Mutating a minibinder against GldD

The target was the gliding motility lipoprotein GldD from Psychroserpens, possibly just one domain of it: MKLKLFIVTLFLVMLSCKDDSVVYKTTSGAYASKTGKFYAKFPTKPNLSIQDNKIGADEFEVFAYRSTLGPNKIFSIEYFDYPGEMVKAMPNEQFLDQAVTNYSYAMASNFELDFKEPVNNGDLKGVYFVLQLKENPAIKGIEGMILGEIFKIGNRVYTITYHGIPDKRVDTFIESFKIMK

The starting design was a 74-residue minibinder: ELEEKKFEELSAEAQKAVKFAKPDTNLDDYVLSEQEGDGSDGSNLLVIILKDKKTGKKIYFLFFFGLRSSSFFF

Computed backbone of the complex, before any changes:
Amino acid sequence: MKLKLFIVTLFLVMLSCKDDSVVYKTTSGAYASKTGKFYAKFPTKPNLSIQDNKIGADEFEVFAYRSTLGPNKIFSIEYFDYPGEMVKAMPNEQFLDQAVTNYSYAMASNFELDFKEPVNNGDLKGVYFVLQLKENPAIKGIEGMILGEIFKIGNRVYTITYHGIPDKRVDTFIESFKIMK
Amino acid sequence: ELEEKKFEELSAEAQKAVKFAKPDTNLDDYVLSEQEGDGSDGSNLLVIILKDKKTGKKIYFLFFFGLRSSSFFF
Repeated sequence: MKLKLFIVTLFLVMLSCKDDSVVYKTTSGAYASKTGKFYAKFPTKPNLSIQDNKIGADEFEVFAYRSTLGPNKIFSIEYFDYPGEMVKAMPNEQFLDQAVTNYSYAMASNFELDFKEPVNNGDLKGVYFVLQLKENPAIKGIEGMILGEIFKIGNRVYTITYHGIPDKRVDTFIESFKIMK
Repeated sequence: ELEEKKFEELSAEAQKAVKFAKPDTNLDDYVLSEQEGDGSDGSNLLVIILKDKKTGKKIYFLFFFGLRSSSFFF
């Protein structure tokens, strides 16, 4: 019943989701997502992509919002709600530490973790991290860095990143991220 | 139910991920399990569980390959 309900719900969401998961522009110039319950000052209107994931009996969607300036500057916010207890029950500090490790591992062919540190967004605790380009990246011509923040609320995980060379809009983007009620 | 294994019995990808995440940990102190998953974009997911043999305390890793790694630099 749960799986059949999820499949039916997924079909209904796909038929109507362009209104609820597509961003809208606020009066302050930020972009907001109803389903993501966040807003942030992306430099341009972000594009939405949705990835369906399965692992064992657990199924979930990852929603990724990306804004790009030229080929080399990528501003990204993604979120997912993990079903079951794995994420929800994990202590926050343990989850955030391992989430940075996971992100670093995924990027390890070209980047290495420079540092991470605690960060707050109102009452919400998260982690700020920086990946630096390796001296010998696997892909010739890669430049810039990755920096971002990760937050966990119950079973929801937000990842906010910038990939690229230094840009004055990065601080505005990162600091503008807010979770809506 | 996930099969509990020694580190050397994990898949090659899981062994790499565990060593990356826990480079200084004596993995003989743990029993380990893994589960692979799939994303609709063709990416892989990997859950790895380390269970301390003495305390039974579990450590979970959830790795995403694909969406999180679909940055400009792939």

The site spanned strands and helices of GldD. The binder's first strand and following loop ran along target Q51 to G56, its third strand lay against target F60, F80, Y82 and M86, and its helix covered target Y105. All structures and binding changes here came from computer prediction, with nothing measured at the bench.

The first mutant combined G39S, S40K and Y60F. Binder G39 had grazed target Q51 to N53, S40 had hydrogen-bonded to target D52, and Y60 had rested on target M86 and M90. Predicted binding was weaker than for the start. No reliable pose emerged, so the loss could not be traced to any one mutation.

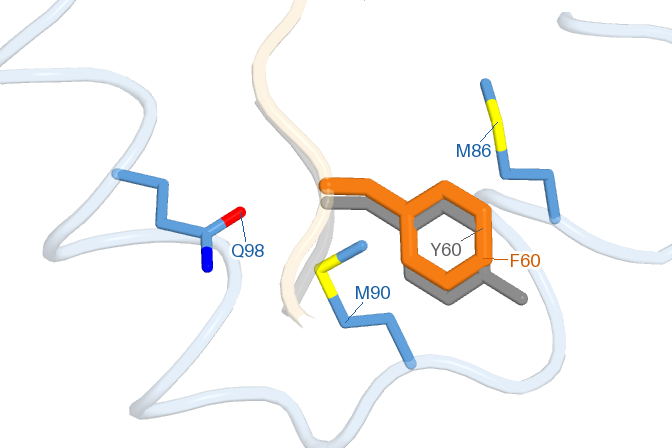
Y60F near target M86, M90 and Q98, with the old side chain gray, the new one orange and target residues blue. In every panel, a dashed line is a polar contact in that particular model; the text follows the consensus of the predictions, so the two can differ.

Q35W replaced a first-strand glutamine that lay against target I55 and G56. It scored below the starting design. The complex could not be modelled with confidence, though tryptophan may simply have been too bulky for this spot.

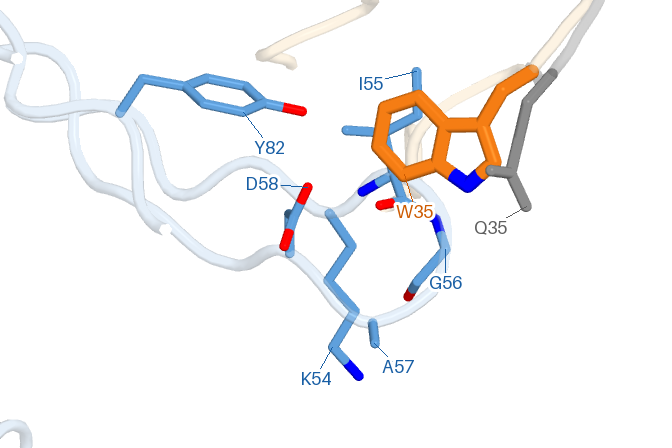
Q35W laid onto the earlier pose, with target K54 to D58 and Y82.

L45I altered a second-strand leucine touching target N53 and F60. The mutation was predicted to be neutral and was not kept. Isoleucine retained target N53 and traded F60 for I55, plausibly an even exchange of hydrophobic partners.

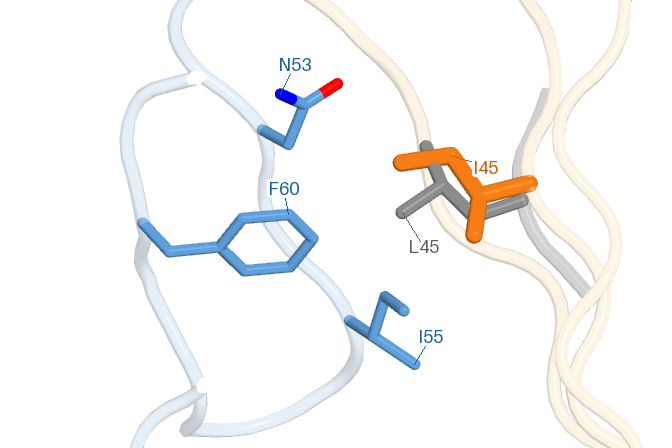
L45I beside target N53, I55 and F60.

In the binder's tail, F72V removed a ring that had leaned on target I74. Computed binding hardly moved. Valine only brushed target H163, suggesting that the ring had contributed little in the starting design.

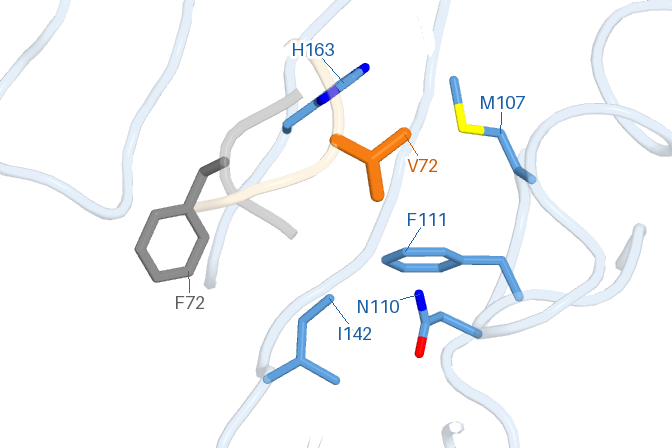
F72V near target M107, F111 and H163, with the old binder laid onto the new pose.

D41N took the charge off a loop aspartate hydrogen-bonded to target Q51. Predicted affinity was about the same, and the start remained the best design so far. Asparagine scarcely reached target Q51, so that bond was probably dispensable.

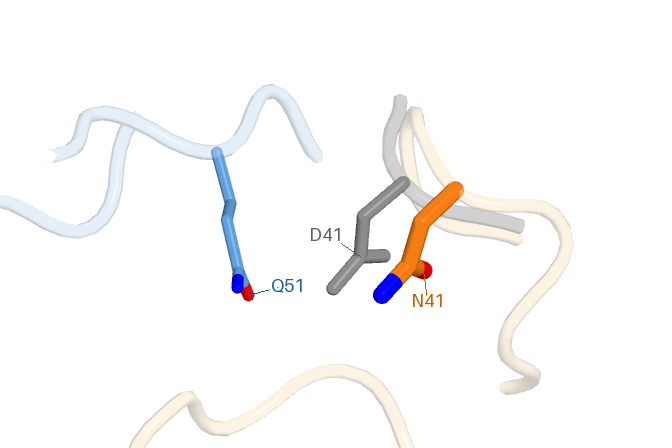
D41N next to target Q51.

D38E lengthened a first-strand residue whose backbone paired with that of target K54. This mutation was predicted to be beneficial and was carried forward. The backbone bond persisted, while binder L45 shifted from target F60 to I55 and binder F72 left target I74. A longer acid might sit more favorably near the lysine's charge, but no salt bridge appeared to support that idea.

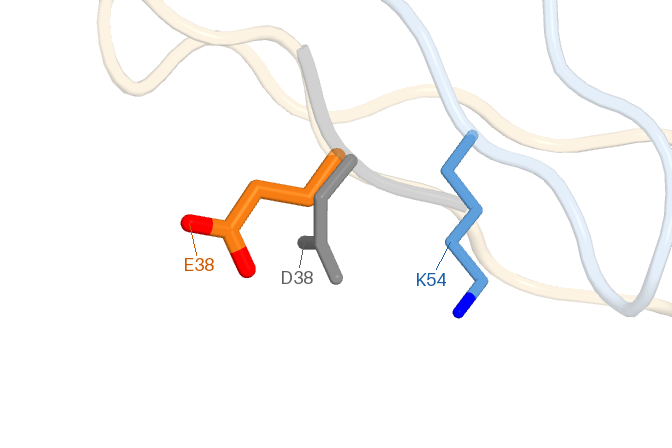
D38E alongside target K54.

On that background, K58N changed a third-strand lysine at the fringe of the interface, just within reach of target Q94. Computed binding went up, making this the best design so far. Asparagine was equally peripheral, but the backbones of binder Y60 and S71 gained hydrogen bonds to target Q98 and R66, respectively. The benefit may therefore have been indirect.

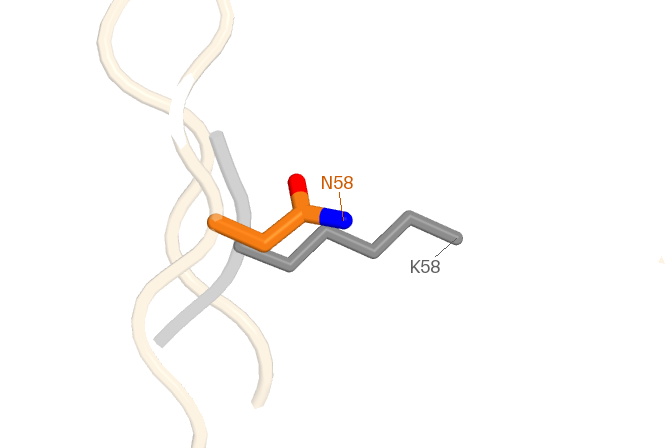
K58N, with no target residue close enough to be drawn.

V47L, F61M and F65Y came together. In the binder's sheet, V47 had contacted target I55 and M86, F61 target Q98, and F65 target Y105. Predicted binding was stronger, and all three were kept. Each new side chain held the same partners. Binder L45 regained target F60, while binder Y60 moved to target E85 and A89, giving up M90 and its bond to Q98. The sheet perhaps fitted more snugly, though no single mutation could take the credit.

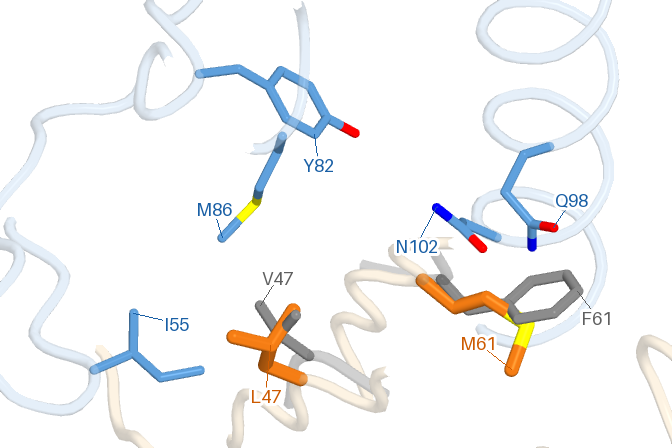
V47L and F61M among target I55, Y82, M86, Q98 and N102.

S71F replaced a tail serine that by then hydrogen-bonded to target E78. The mutant scored level with the best design so far, and serine stayed. The ring settled against target Q51, V62 and A64, so new packing may have offset the lost polar bond.

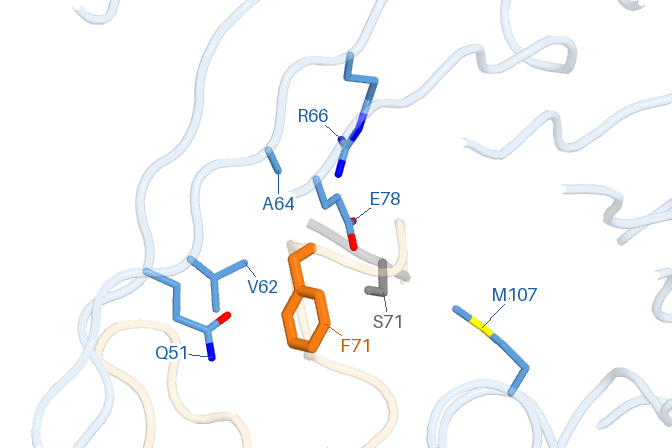
S71F with target Q51, V62, A64 and E78.

Another mutant carried G37W, E38Q and F72W. Binder G37 had skimmed target K54 and I55, E38 had paired with the target K54 backbone, and F72 had come to rest on target A106 and M107. Predicted affinity was far lower, with no dependable pose. A tryptophan in place of glycine could have crowded the paired strands, but the other changes could not be excluded.

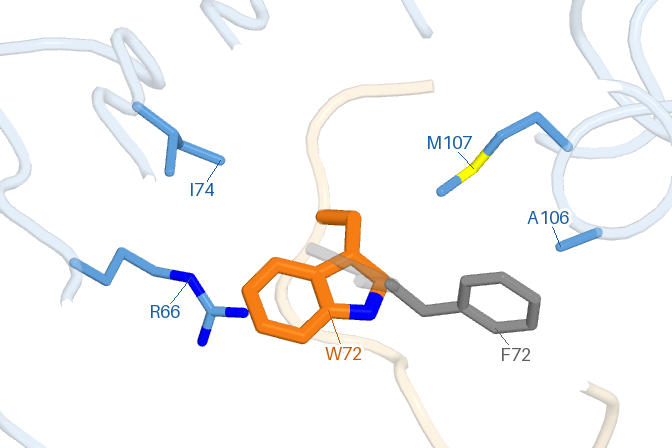
F72W laid onto the earlier pose, near target R66, I74, A106 and M107.

Q35E put an acid in place of the glutamine lying on target I55 and G56. Computed binding went down sharply. Glutamate kept both contacts, yet binder Y60 lost target E85 and A89, and binder M61 lost target Q98. Since the two side chains are nearly the same size, the likely problem was a charge against a largely nonpolar patch.

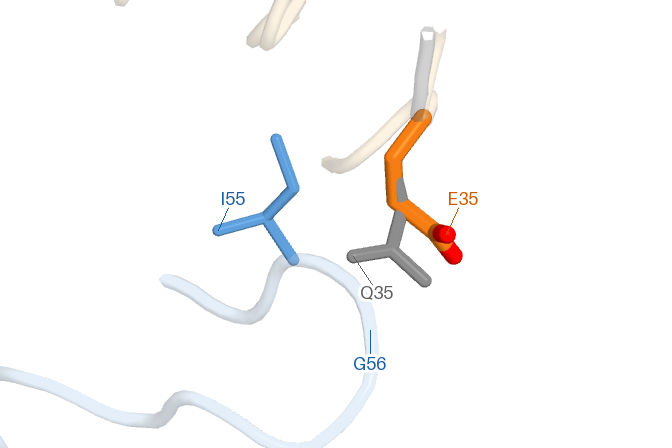
Q35E against target I55 and G56.

S70D changed a tail serine with only glancing contacts, including target R66 and E78. Predicted binding was essentially unchanged, and the mutation was left behind. Aspartate had no consistent partner on the target, as might be expected of a position facing mostly solvent.

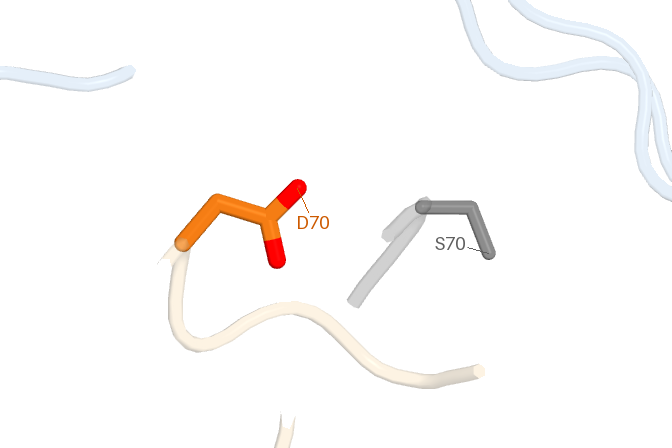
S70D, with the old binder laid onto the new pose and no target residue near enough to draw.

K16I, S71M and F73L spanned the helix and tail. Binder K16 had lain on target Y105, S71 had bonded to target E78, and F73 had touched target I74. The mutant scored far below the best design so far. All three replacements made only faint contact, and binder Y60 and L62 also lost some packing. Several losses probably added up, although S71F had suggested that the serine's bond could be traded away.

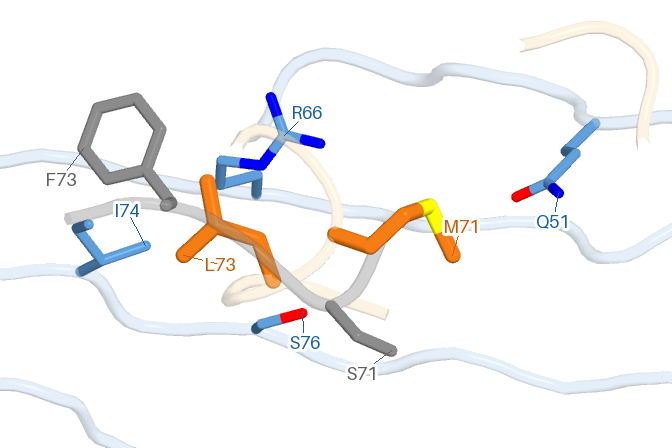
F73L and S71M near target Q51, R66, I74 and S76, with the old binder laid onto the new pose.

F20R, I59L and F73L followed. Binder F20 had covered T101, S104 and Y105 on a target helix, I59 had made marginal contact around target Q94, and F73 had met target I74. The combination was predicted to be strongly deleterious and gave no trustworthy pose. Swapping a well-packed ring for charged arginine was a plausible cause, but F73L also featured in the previous mutant and could have contributed.

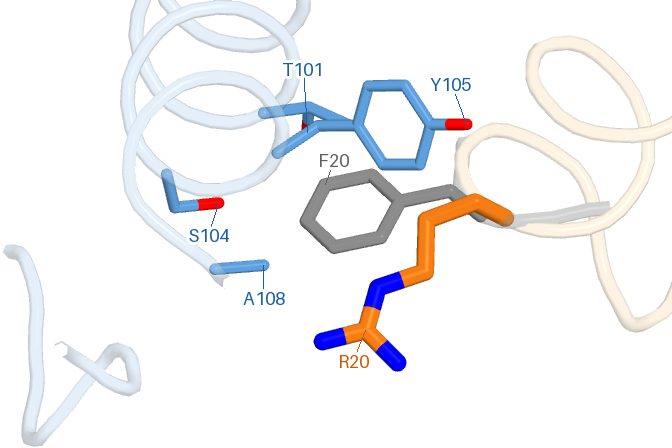
F20R facing target T101, S104, Y105 and A108.

Q35Y, L62Q and F73V were tried as a set. Binder Q35 had touched target I55 and G56, and F73 target I74, while third-strand L62 had nestled against target F80 and Y82 with its backbone bonded to target N102. Predicted binding was much weaker. Glutamine at 62 kept only the backbone bond, tyrosine at 35 lost target I55, and valine at 73 made little contact. A polar amide probably suited the aromatic patch poorly, though its effect was not isolated.

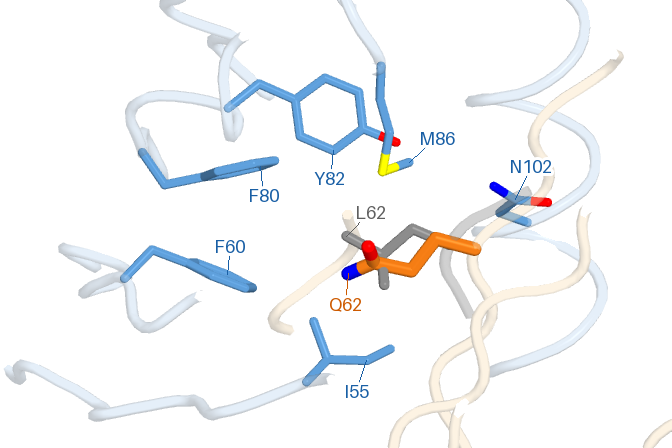
L62Q amid target F60, F80, Y82, M86 and N102.

L62A, on its own, shortened that same leucine on target F80 and Y82. Predicted affinity fell steeply. The backbone bond to target N102 survived, but both aromatic contacts vanished, and binder L45 and Y60 lost packing too. As with glutamine, the bond alone seemed insufficient without a sizeable hydrophobic side chain.

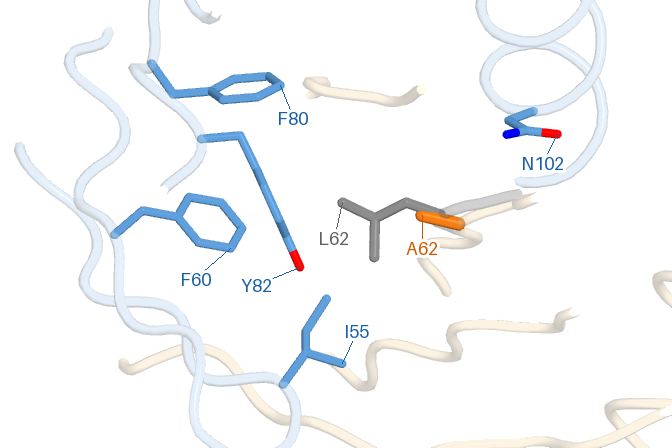
L62A with target I55, F60, F80, Y82 and N102.

E13L, G39L and F64Y touched separate parts of the site. Binder E13 had hydrogen-bonded to target Y105, G39 had sat lightly beside target Q51 to N53, and F64 had pressed on target F60, V62 and F80. Computed binding dropped a long way, and the pose was too uncertain to interpret. A lost hydrogen bond, a crowded strand or a buried hydroxyl could each have been responsible.

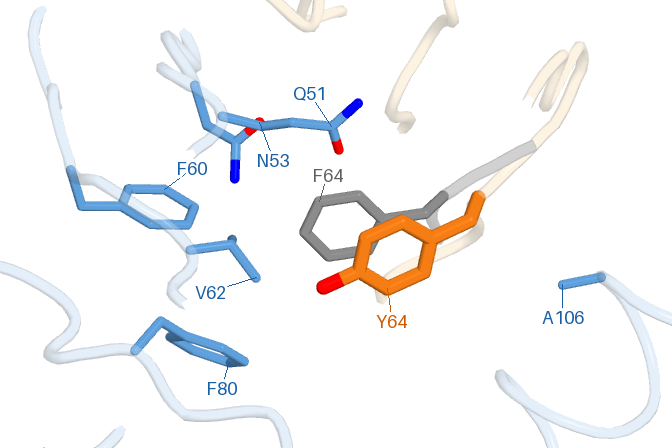
F64Y surrounded by target residues including F60, V62 and F80.

The best design overall carried D38E, V47L, K58N, F61M and F65Y, and scored far above the start with a confidently predicted interface: ELEEKKFEELSAEAQKAVKFAKPDTNLDDYVLSEQEGEGSDGSNLLLIILKDKKTGKNIYMLFFYGLRSSSFFF

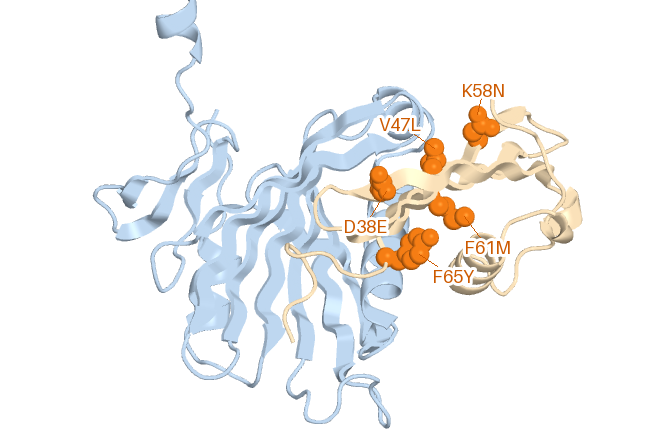
The final complex, with the target pale blue, the binder pale orange and side chains that differ from the start as orange spheres.

Taken together, the predictions favored a hydrophobic sheet face against GldD's aromatic patch. The clearest case was binder position 62, where leucine reached target F80 and Y82. Around it, binder F64 covered target F60, V62 and F80, aliphatic side chains at 45 and 47 met target I55, and binder Y60 lay on target E85, M86 and A89. Binder E13, K16, F20, F63 and Y65 gathered around target Y105, although none was tested alone.

Along the target's strand, the favored arrangement was backbone pairing through binder E38 and S40, with uncharged glutamine at 35. Asparagine was preferred to lysine at binder position 58, and L47, M61 and Y65 were favored as a group. Single changes at binder positions 41, 45, 70, 71 and 72 made little predicted difference.

The predictions argued most directly against shrinking binder L62 or putting an acid or tryptophan at 35. Less certainly, because the evidence came from combined mutations, they also disfavored a polar residue at 62, replacing the glycines at 37 and 39, and giving up the rings at 20 and 73.